Interviewer: The binder covers a patch of strands, helices and loops on the ribonuclease P protein component from Mycoplasmatota, where hydrophobic side chains lie among lysines and arginines.

The target sequence is: MKKKYRLQKSWEFDAVIKTGKQLVNSYLIMYYESAPNFKIGITVPKKFCNAVKRNYYKRQVKAILHSLGIYNLNFHFVLILRKSFLNLNFQSKHNTTKKLFNKFHEK

The starting nanobody is: DVQLVESGGGLVQAGGSLRLSCAASGFTVSENSMYWGRQAPGKGREWVSDISPISGSTYYASSVKGRFTISRDNAKNTLYLQMNNLKPEDTALYYCVKLLLLPGMEVDFVWGQGTQVTVSS

Folding the sequences together gives this model.
Amino acid sequence: MKKKYRLQKSWEFDAVIKTGKQLVNSYLIMYYESAPNFKIGITVPKKFCNAVKRNYYKRQVKAILHSLGIYNLNFHFVLILRKSFLNLNFQSKHNTTKKLFNKFHEK
Amino acid sequence: DVQLVESGGGLVQAGGSLRLSCAASGFTVSENSMYWGRQAPGKGREWVSDISPISGSTYYASSVKGRFTISRDNAKNTLYLQMNNLKPEDTALYYCVKLLLLPGMEVDFVWGQGTQVTVSS
Repeated sequence: MKKKYRLQKSWEFDAVIKTGKQLVNSYLIMYYESAPNFKIGITVPKKFCNAVKRNYYKRQVKAILHSLGIYNLNFHFVLILRKSFLNLNFQSKHNTTKKLFNKFHEK
Repeated sequence: DVQLVESGGGLVQAGGSLRLSCAASGFTVSENSMYWGRQAPGKGREWVSDISPISGSTYYASSVKGRFTISRDNAKNTLYLQMNNLKPEDTALYYCVKLLLLPGMEVDFVWGQGTQVTVSS
């Protein structure tokens, strides 16, 4: 995932969570708000696993997002991975992430 | 100092109702992502319901949708879970949960001590 597509400032990240809208499923919590360009933050709660595993799960999600072709959306997103997401195989992670963005498009 | 104090659990017959309360201090409930979670005997923790900050959009696990209602009272800084048509499989320790924003674009969750709900057949 290119650096330009990542939320890089804590205040950008915090603003999306505090002022954005929410969509959820059993595995993911999505916050989103309108913005002039696409940016996303992916986070795994610190208590779920160590930093090495958190980075591993973030890389899996980055690969999934790349395959979904969503970088042209004029929104800032934050994705929070629920613990149940971490336990899925990669195909199920891909499918549940895709379904959540399909729900976002239909709203 | 963030505190989450759950109450309203108890023993109830199948088909009955309970309303759980979570008294919150150290933060404003309406400005935070709030959740109910539960843990049944011998099982892992599961998410039951979510309520978003500000707008108050709600989500429910499929196992409770149509039976449980999450809500909040901003004047009392309190989160609620109305549980109707209770089933024995709803027996669990129920937790109030708050999203915690951490430095460096990290998050965690703060869990209360829980309130026990026991549904007898």

What kind of evidence do we have?

Designer: Structures and binding outcomes alike are computed predictions, and none comes from an assay. Numbering is sequential along each chain, not by an antibody scheme. Replacements are always in the binder, and the running best is initially the starting nanobody.

Interviewer: What about Asp50 to Trp in CDR2, with Val107 to Gln in CDR3?

Designer: Asp50 forms a salt bridge with target Arg82, while Val107 rests against target Phe13, Thr43 and Pro45. Predicted binding is far weaker, with no reliable placement of the binder. Losing a charge pair and putting a polar group on a hydrophobic patch could both contribute.

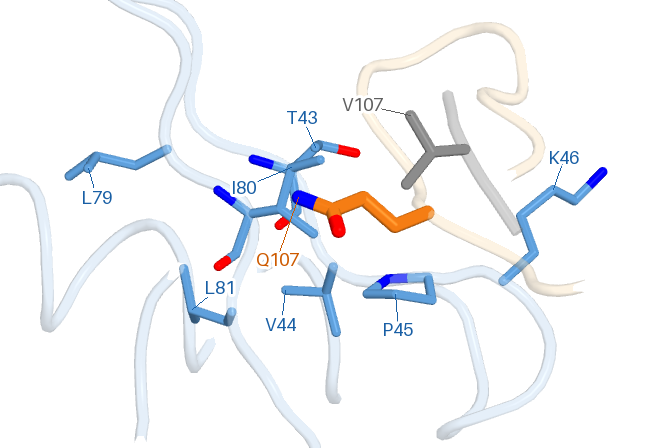
Val107 to Gln overlaid on the earlier pose, with the old side chain gray, the new orange, and target residues including Thr43 and Pro45 blue. Each close-up shows one of several predicted models, with close polar atoms joined by dashes; the text counts only contacts that most of the models share.

Interviewer: And Tyr59 to Ala in CDR2, with Asp108 to Glu in CDR3?

Designer: Tyr59 contacts target Val24 and Asn25, and Asp108 hydrogen-bonds to the target's Lys47 backbone. Predicted binding is essentially unchanged, so neither is kept. Ala59 only grazes Val24, while Glu108 lies against target Lys46 and Lys47, where retaining negative charge probably suits.

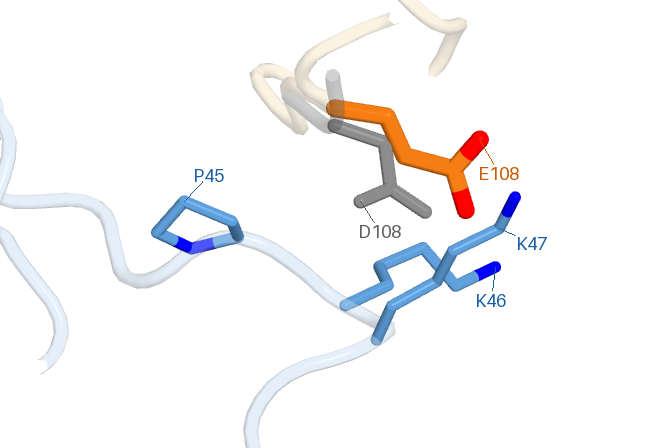
Asp108 to Glu beside target Lys46 and Lys47.

Interviewer: Within CDR3, how do Leu100 to Ala and Glu106 to Asp fare?

Designer: Leu100 has no lasting contact, and Glu106 touches target Lys46. Predicted binding stays about level, and the running best stands. Asp106 hydrogen-bonds to the Lys46 backbone, but binder Val107 loses its bond there, perhaps an even trade.

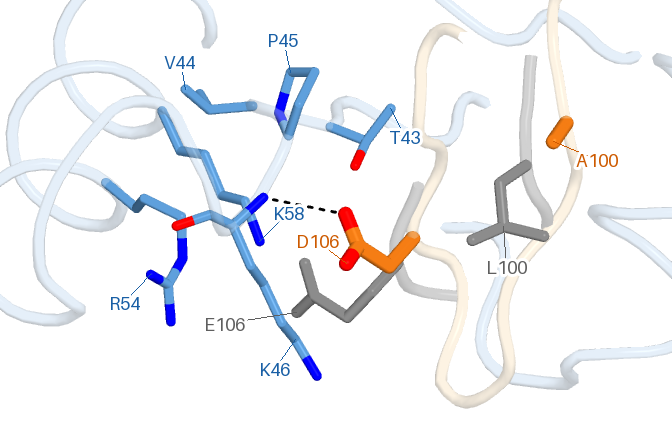
Leu100 to Ala and Glu106 to Asp, with target Lys46 and Lys58.

Interviewer: What about Ser33 to Leu in CDR1 and Ser52 to Ala in CDR2?

Designer: These serines hydrogen-bond to target Tyr31 and Gln22, respectively. The design is predicted to bind worse. Leu33 meets target Ile29 and Ala52 still touches Gln22, but this packing may not repay the lost bonds.

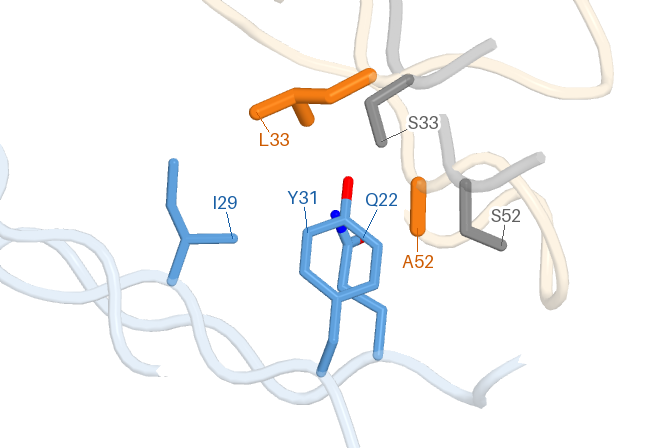
Ser33 to Leu and Ser52 to Ala, with target Gln22, Ile29 and Tyr31.

Interviewer: And Met105 to Gly with Glu106 to Asp?

Designer: Met105, in CDR3, nestles among target Leu7, Gln8, Lys9, Ser10 and Phe13, while Glu106 touches Lys46. The pair is expected to hurt greatly, and no dependable complex emerges. Since Asp106 is tolerated in an earlier design, losing methionine's packing is the likelier cause.

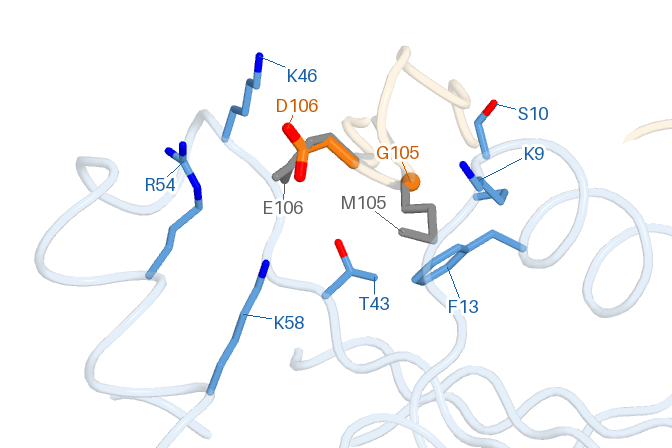
Met105 to Gly and Glu106 to Asp, with target Phe13 and Lys46.

Interviewer: What happens with Pro53 to Ala and Phe109 to Val?

Designer: Pro53, in CDR2, brushes target Ile17, Lys18 and Tyr31, and Phe109, in CDR3, contacts target Pro45 and Phe48. Predicted binding is improved, making this the running best. Ala53 has no stable contact, while Val109 keeps both partners and adds a backbone hydrogen bond to target Lys47. The smaller side chain may let CDR3 settle closer, though either replacement could be responsible.

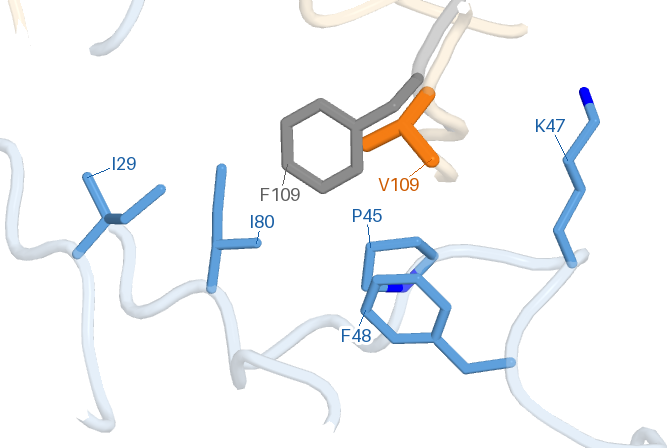
Phe109 to Val beside target Pro45, Lys47 and Phe48.

Interviewer: How about Met105 to Ile and Asp108 to Trp?

Designer: Met105 fills its niche by target Phe13, and Asp108 now bonds to the backbones of target Lys46 and Lys47. Predicted binding is sharply reduced, leaving the docking uncertain. Branched isoleucine may fit poorly, and tryptophan puts uncharged bulk beside the lysines.

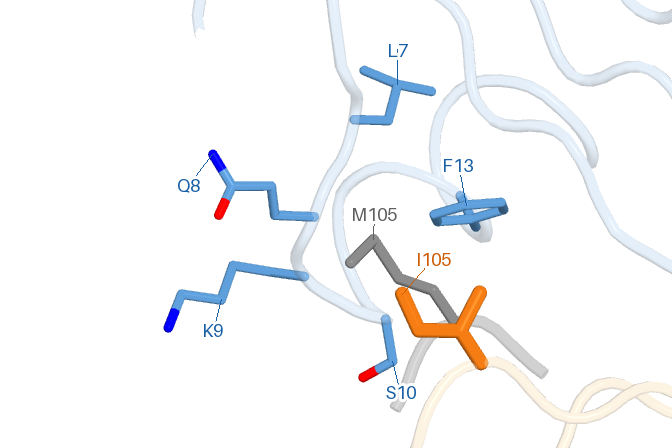
Met105 to Ile beside target Leu7, Ser10 and Phe13.

Interviewer: And Ile54 to Leu with Val107 to Pro?

Designer: Ile54, in CDR2, skims target Lys18, while Val107 pairs backbone to backbone with target Lys46. This design is predicted to bind far worse and has no trustworthy pose. Proline lacks an amide hydrogen, so it plausibly disrupts that pairing.

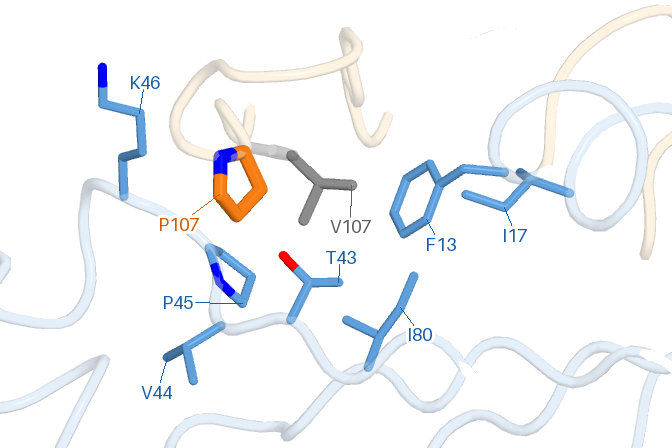
Val107 to Pro overlaid on the earlier pose, with target Phe13 and Lys46.

Interviewer: What follows from Asp50 to Leu and Asp108 to Glu?

Designer: Asp50 bonds to target Gln22 and Arg82, and Asp108 holds the lysine backbones. The pair is predicted to destabilize the complex severely. Leu50 makes only glancing contacts, and Glu108 keeps just Lys47. With Glu108 tolerated earlier, the missing Arg82 salt bridge is the stronger suspect.

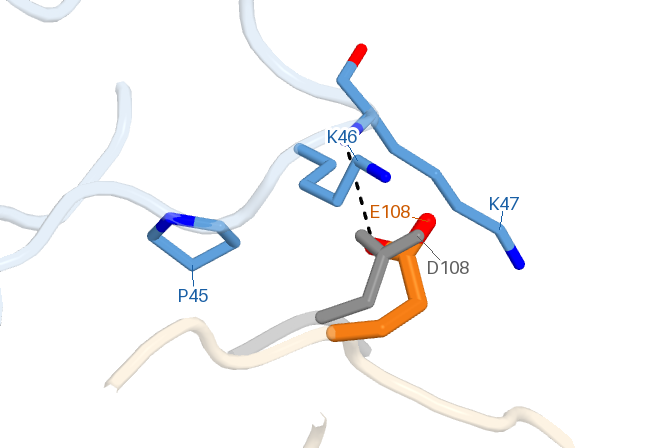
Asp108 to Glu, with target Pro45, Lys46 and Lys47.

Interviewer: And Ser33 to Leu with Leu101 to Phe?

Designer: Ser33 bonds to target Tyr31, and Leu101, in CDR3, lies along the target helix at Asp14, Ile17 and Lys18. Predicted binding is about the same, so neither is adopted. Leu33 reaches target Gln22 and Ile29. Phe101 shifts toward target Phe13, Tyr31 and Ile80 as binder Leu99 loses Ile80, so packing may simply be redistributed.

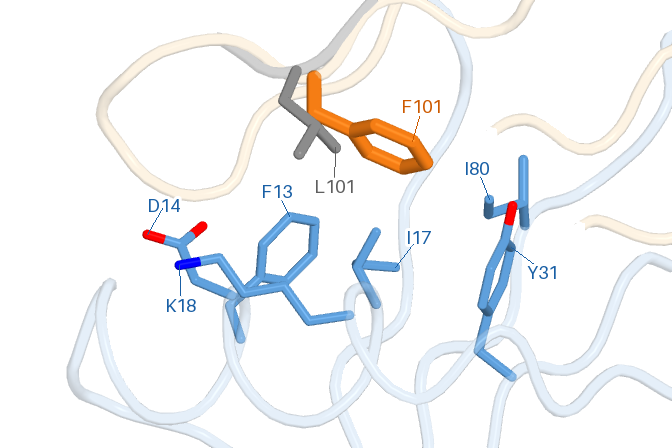
Leu101 to Phe among target Phe13, Ile17, Tyr31 and Ile80.

Interviewer: What about Leu101 to Arg and Met105 to Glu?

Designer: Both original residues cover the target helix carrying Phe13 and Ile17. Predicted binding is much weaker, with no convincing arrangement. Burying charges against those hydrophobic side chains is probably costly.

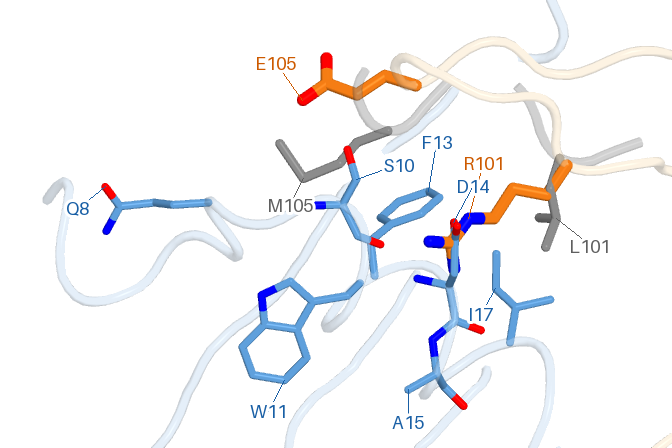
Leu101 to Arg and Met105 to Glu overlaid on the earlier pose, with target Phe13 and Ile17.

Interviewer: How do Tyr59 to His and Glu106 to Arg compare?

Designer: In the running best, Tyr59 bonds to the target's Gln22 backbone, and Glu106 forms a salt bridge with target Lys58. Predicted binding is reduced. His59 keeps the packing without the bond, and Arg106 sits near target Lys46, where like charges probably repel.

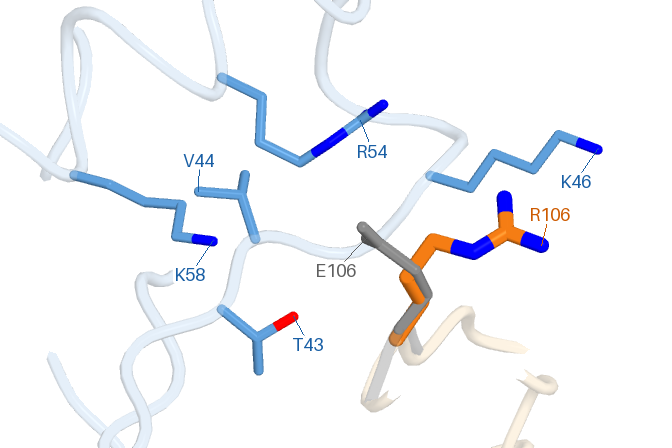
Glu106 to Arg, with target Lys46, Arg54 and Lys58.

Interviewer: And Leu102 to Ile with Glu106 to Tyr?

Designer: Leu102, in CDR3, leans on target Lys46, while Glu106 pairs with Lys58. These replacements are expected to hurt badly, and the binder's position is unresolved. Losing the acid could explain it, as could isoleucine's different branching.

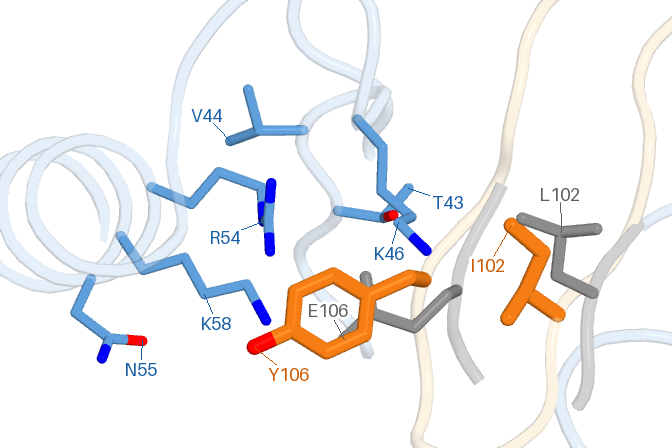
Leu102 to Ile and Glu106 to Tyr, with target Lys46 and Lys58.

Interviewer: What of Leu99 to Ile and Asp108 to Gly?

Designer: Leu99, in CDR3, covers target Tyr31 and Ile80, and Asp108 grips Lys46 and Lys47. Predicted binding falls steeply, without a credible pose. Glycine may remove that grip and loosen the loop, though Ile99 could also contribute.

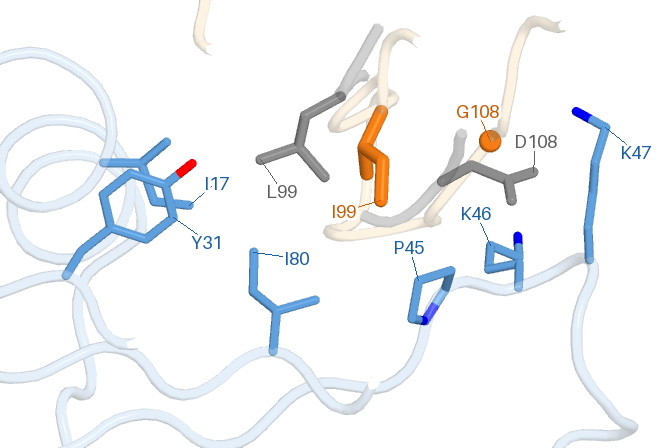
Leu99 to Ile and Asp108 to Gly overlaid on the earlier pose, with target Tyr31, Lys47 and Ile80.

Interviewer: Within CDR1, what about Ser30 to Gly and Ser33 to Leu?

Designer: Ser30 has no persistent contact, and Ser33 bonds to target Tyr31. The design is predicted to bind better and becomes the running best. Gly30 stays uninvolved, Leu33 contacts target Gln22 and Ile29, and binder Ser52 and Ala53 gain hydrogen bonds to Gln22. Leucine's mixed outcomes suggest that its value depends on its neighbours.

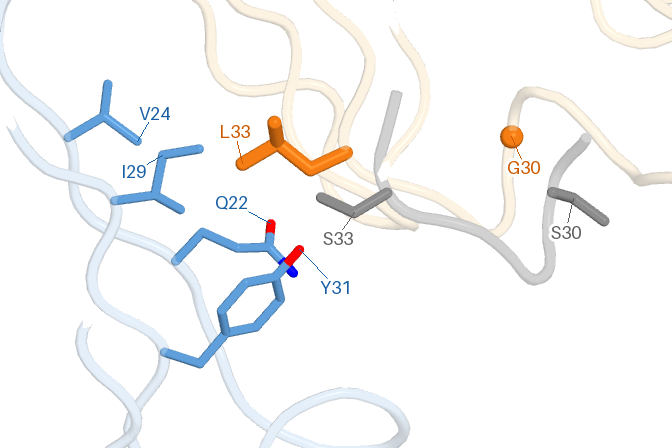
Ser30 to Gly and Ser33 to Leu, with target Gln22, Ile29 and Tyr31.

Interviewer: And Leu33 to Ser with Met105 to Phe?

Designer: Leu33 touches target Gln22 and Ile29, and Met105 reaches from target Leu7 to Phe13. Predicted binding is weaker. Ser33 regains Tyr31, but the new Gln22 bonds disappear, and Phe105 loses Leu7 despite adding a backbone bond to target Thr43. Either loss could matter.

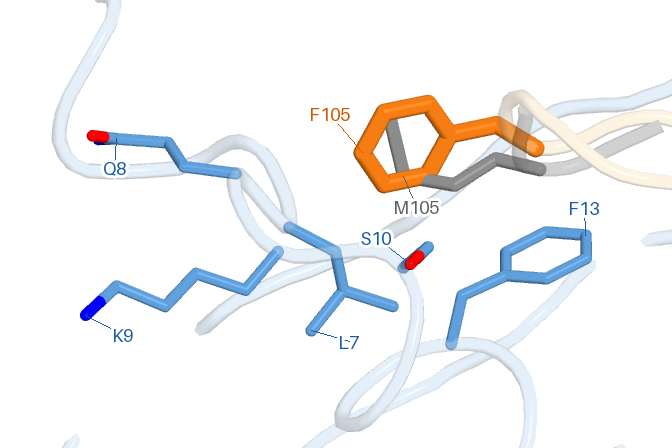
Met105 to Phe, with target Leu7, Lys9 and Phe13.

Interviewer: How about Leu33 to Asn and Asp108 to Leu?

Designer: Leu33 has those same partners, and Asp108 now also forms a salt bridge with target Lys47. The design is predicted to bind much worse, and its contacts cannot be assigned reliably. Each replacement probably mismatches its site, one removing hydrophobic packing and the other a charge.

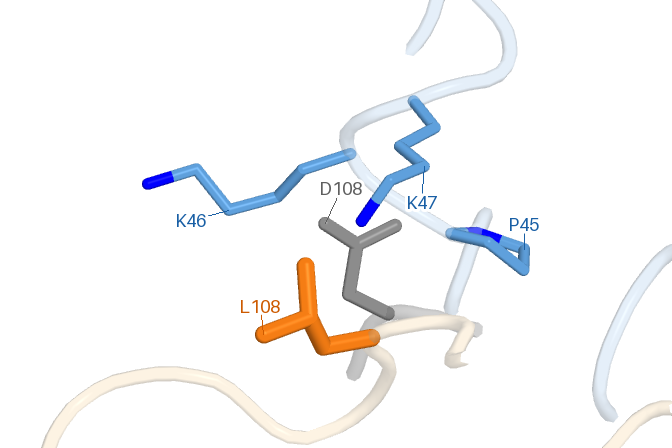
Asp108 to Leu overlaid on the earlier pose, with target Lys46 and Lys47.

Interviewer: And Ser52 to Leu with Leu100 to Glu?

Designer: Ser52 bonds to target Gln22, while Leu100 has no regular partner. Predicted binding is stronger, so both are kept. Leu52 rests against Gln22, and binder Leu101 gains target Phe13 and Asp14. Glu100 finds no steady partner but might complement the target's positive charge. The contacts do not settle which replacement helps.

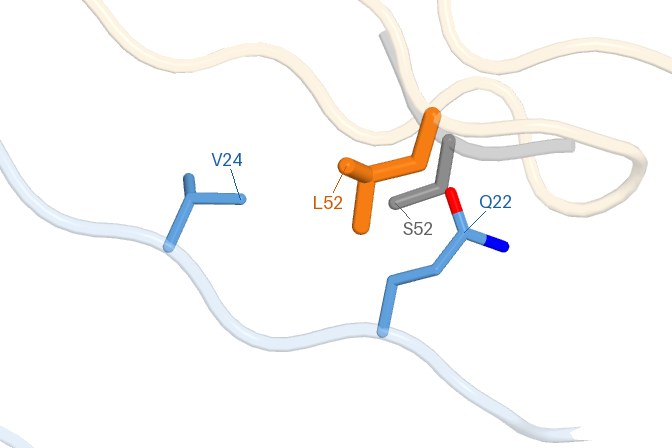
Ser52 to Leu beside target Gln22 and Val24.

Interviewer: Which design is best overall?

Designer: That one, which is predicted to bind far better than the start. It carries Ser30 to Gly, Ser33 to Leu, Ser52 to Leu, Pro53 to Ala, Leu100 to Glu and Phe109 to Val.

Its sequence is: DVQLVESGGGLVQAGGSLRLSCAASGFTVGENLMYWGRQAPGKGREWVSDILAISGSTYYASSVKGRFTISRDNAKNTLYLQMNNLKPEDTALYYCVKLELLPGMEVDVVWGQGTQVTVSS

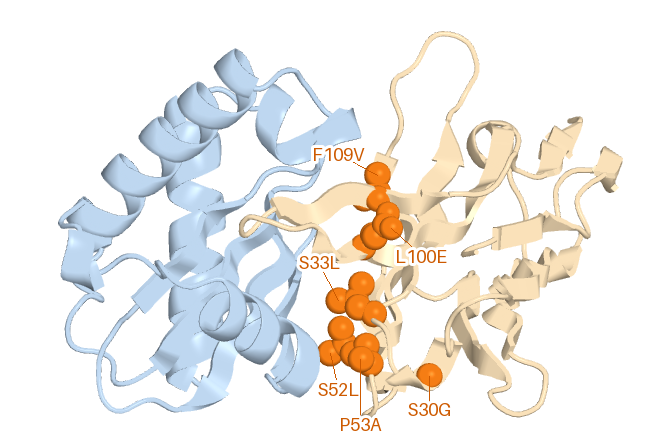
The final complex, with the target pale blue, the binder pale orange and the changed side chains as orange spheres.

Interviewer: What does this target want from a binder?

Designer: The predictions favor a hydrophobic CDR3 face, with Leu99, Leu101, flexible Met105 and Val107 covering the region around target Phe13, Ile17 and Ile80. They favor acids facing positive charges: binder Asp50 at target Arg82, and binder positions 106 and 108 near the lysines. The best combination also places compact Val109 against target Pro45 and Phe48, and surrounds target Gln22 with Leu33, Leu52 and the Ala53 backbone.

They disfavor removing those acids, putting charged or polar groups on the hydrophobic face, and using glycine or isoleucine at 105 or proline at 107. Because the replacements come in pairs, each single-position preference remains an inference.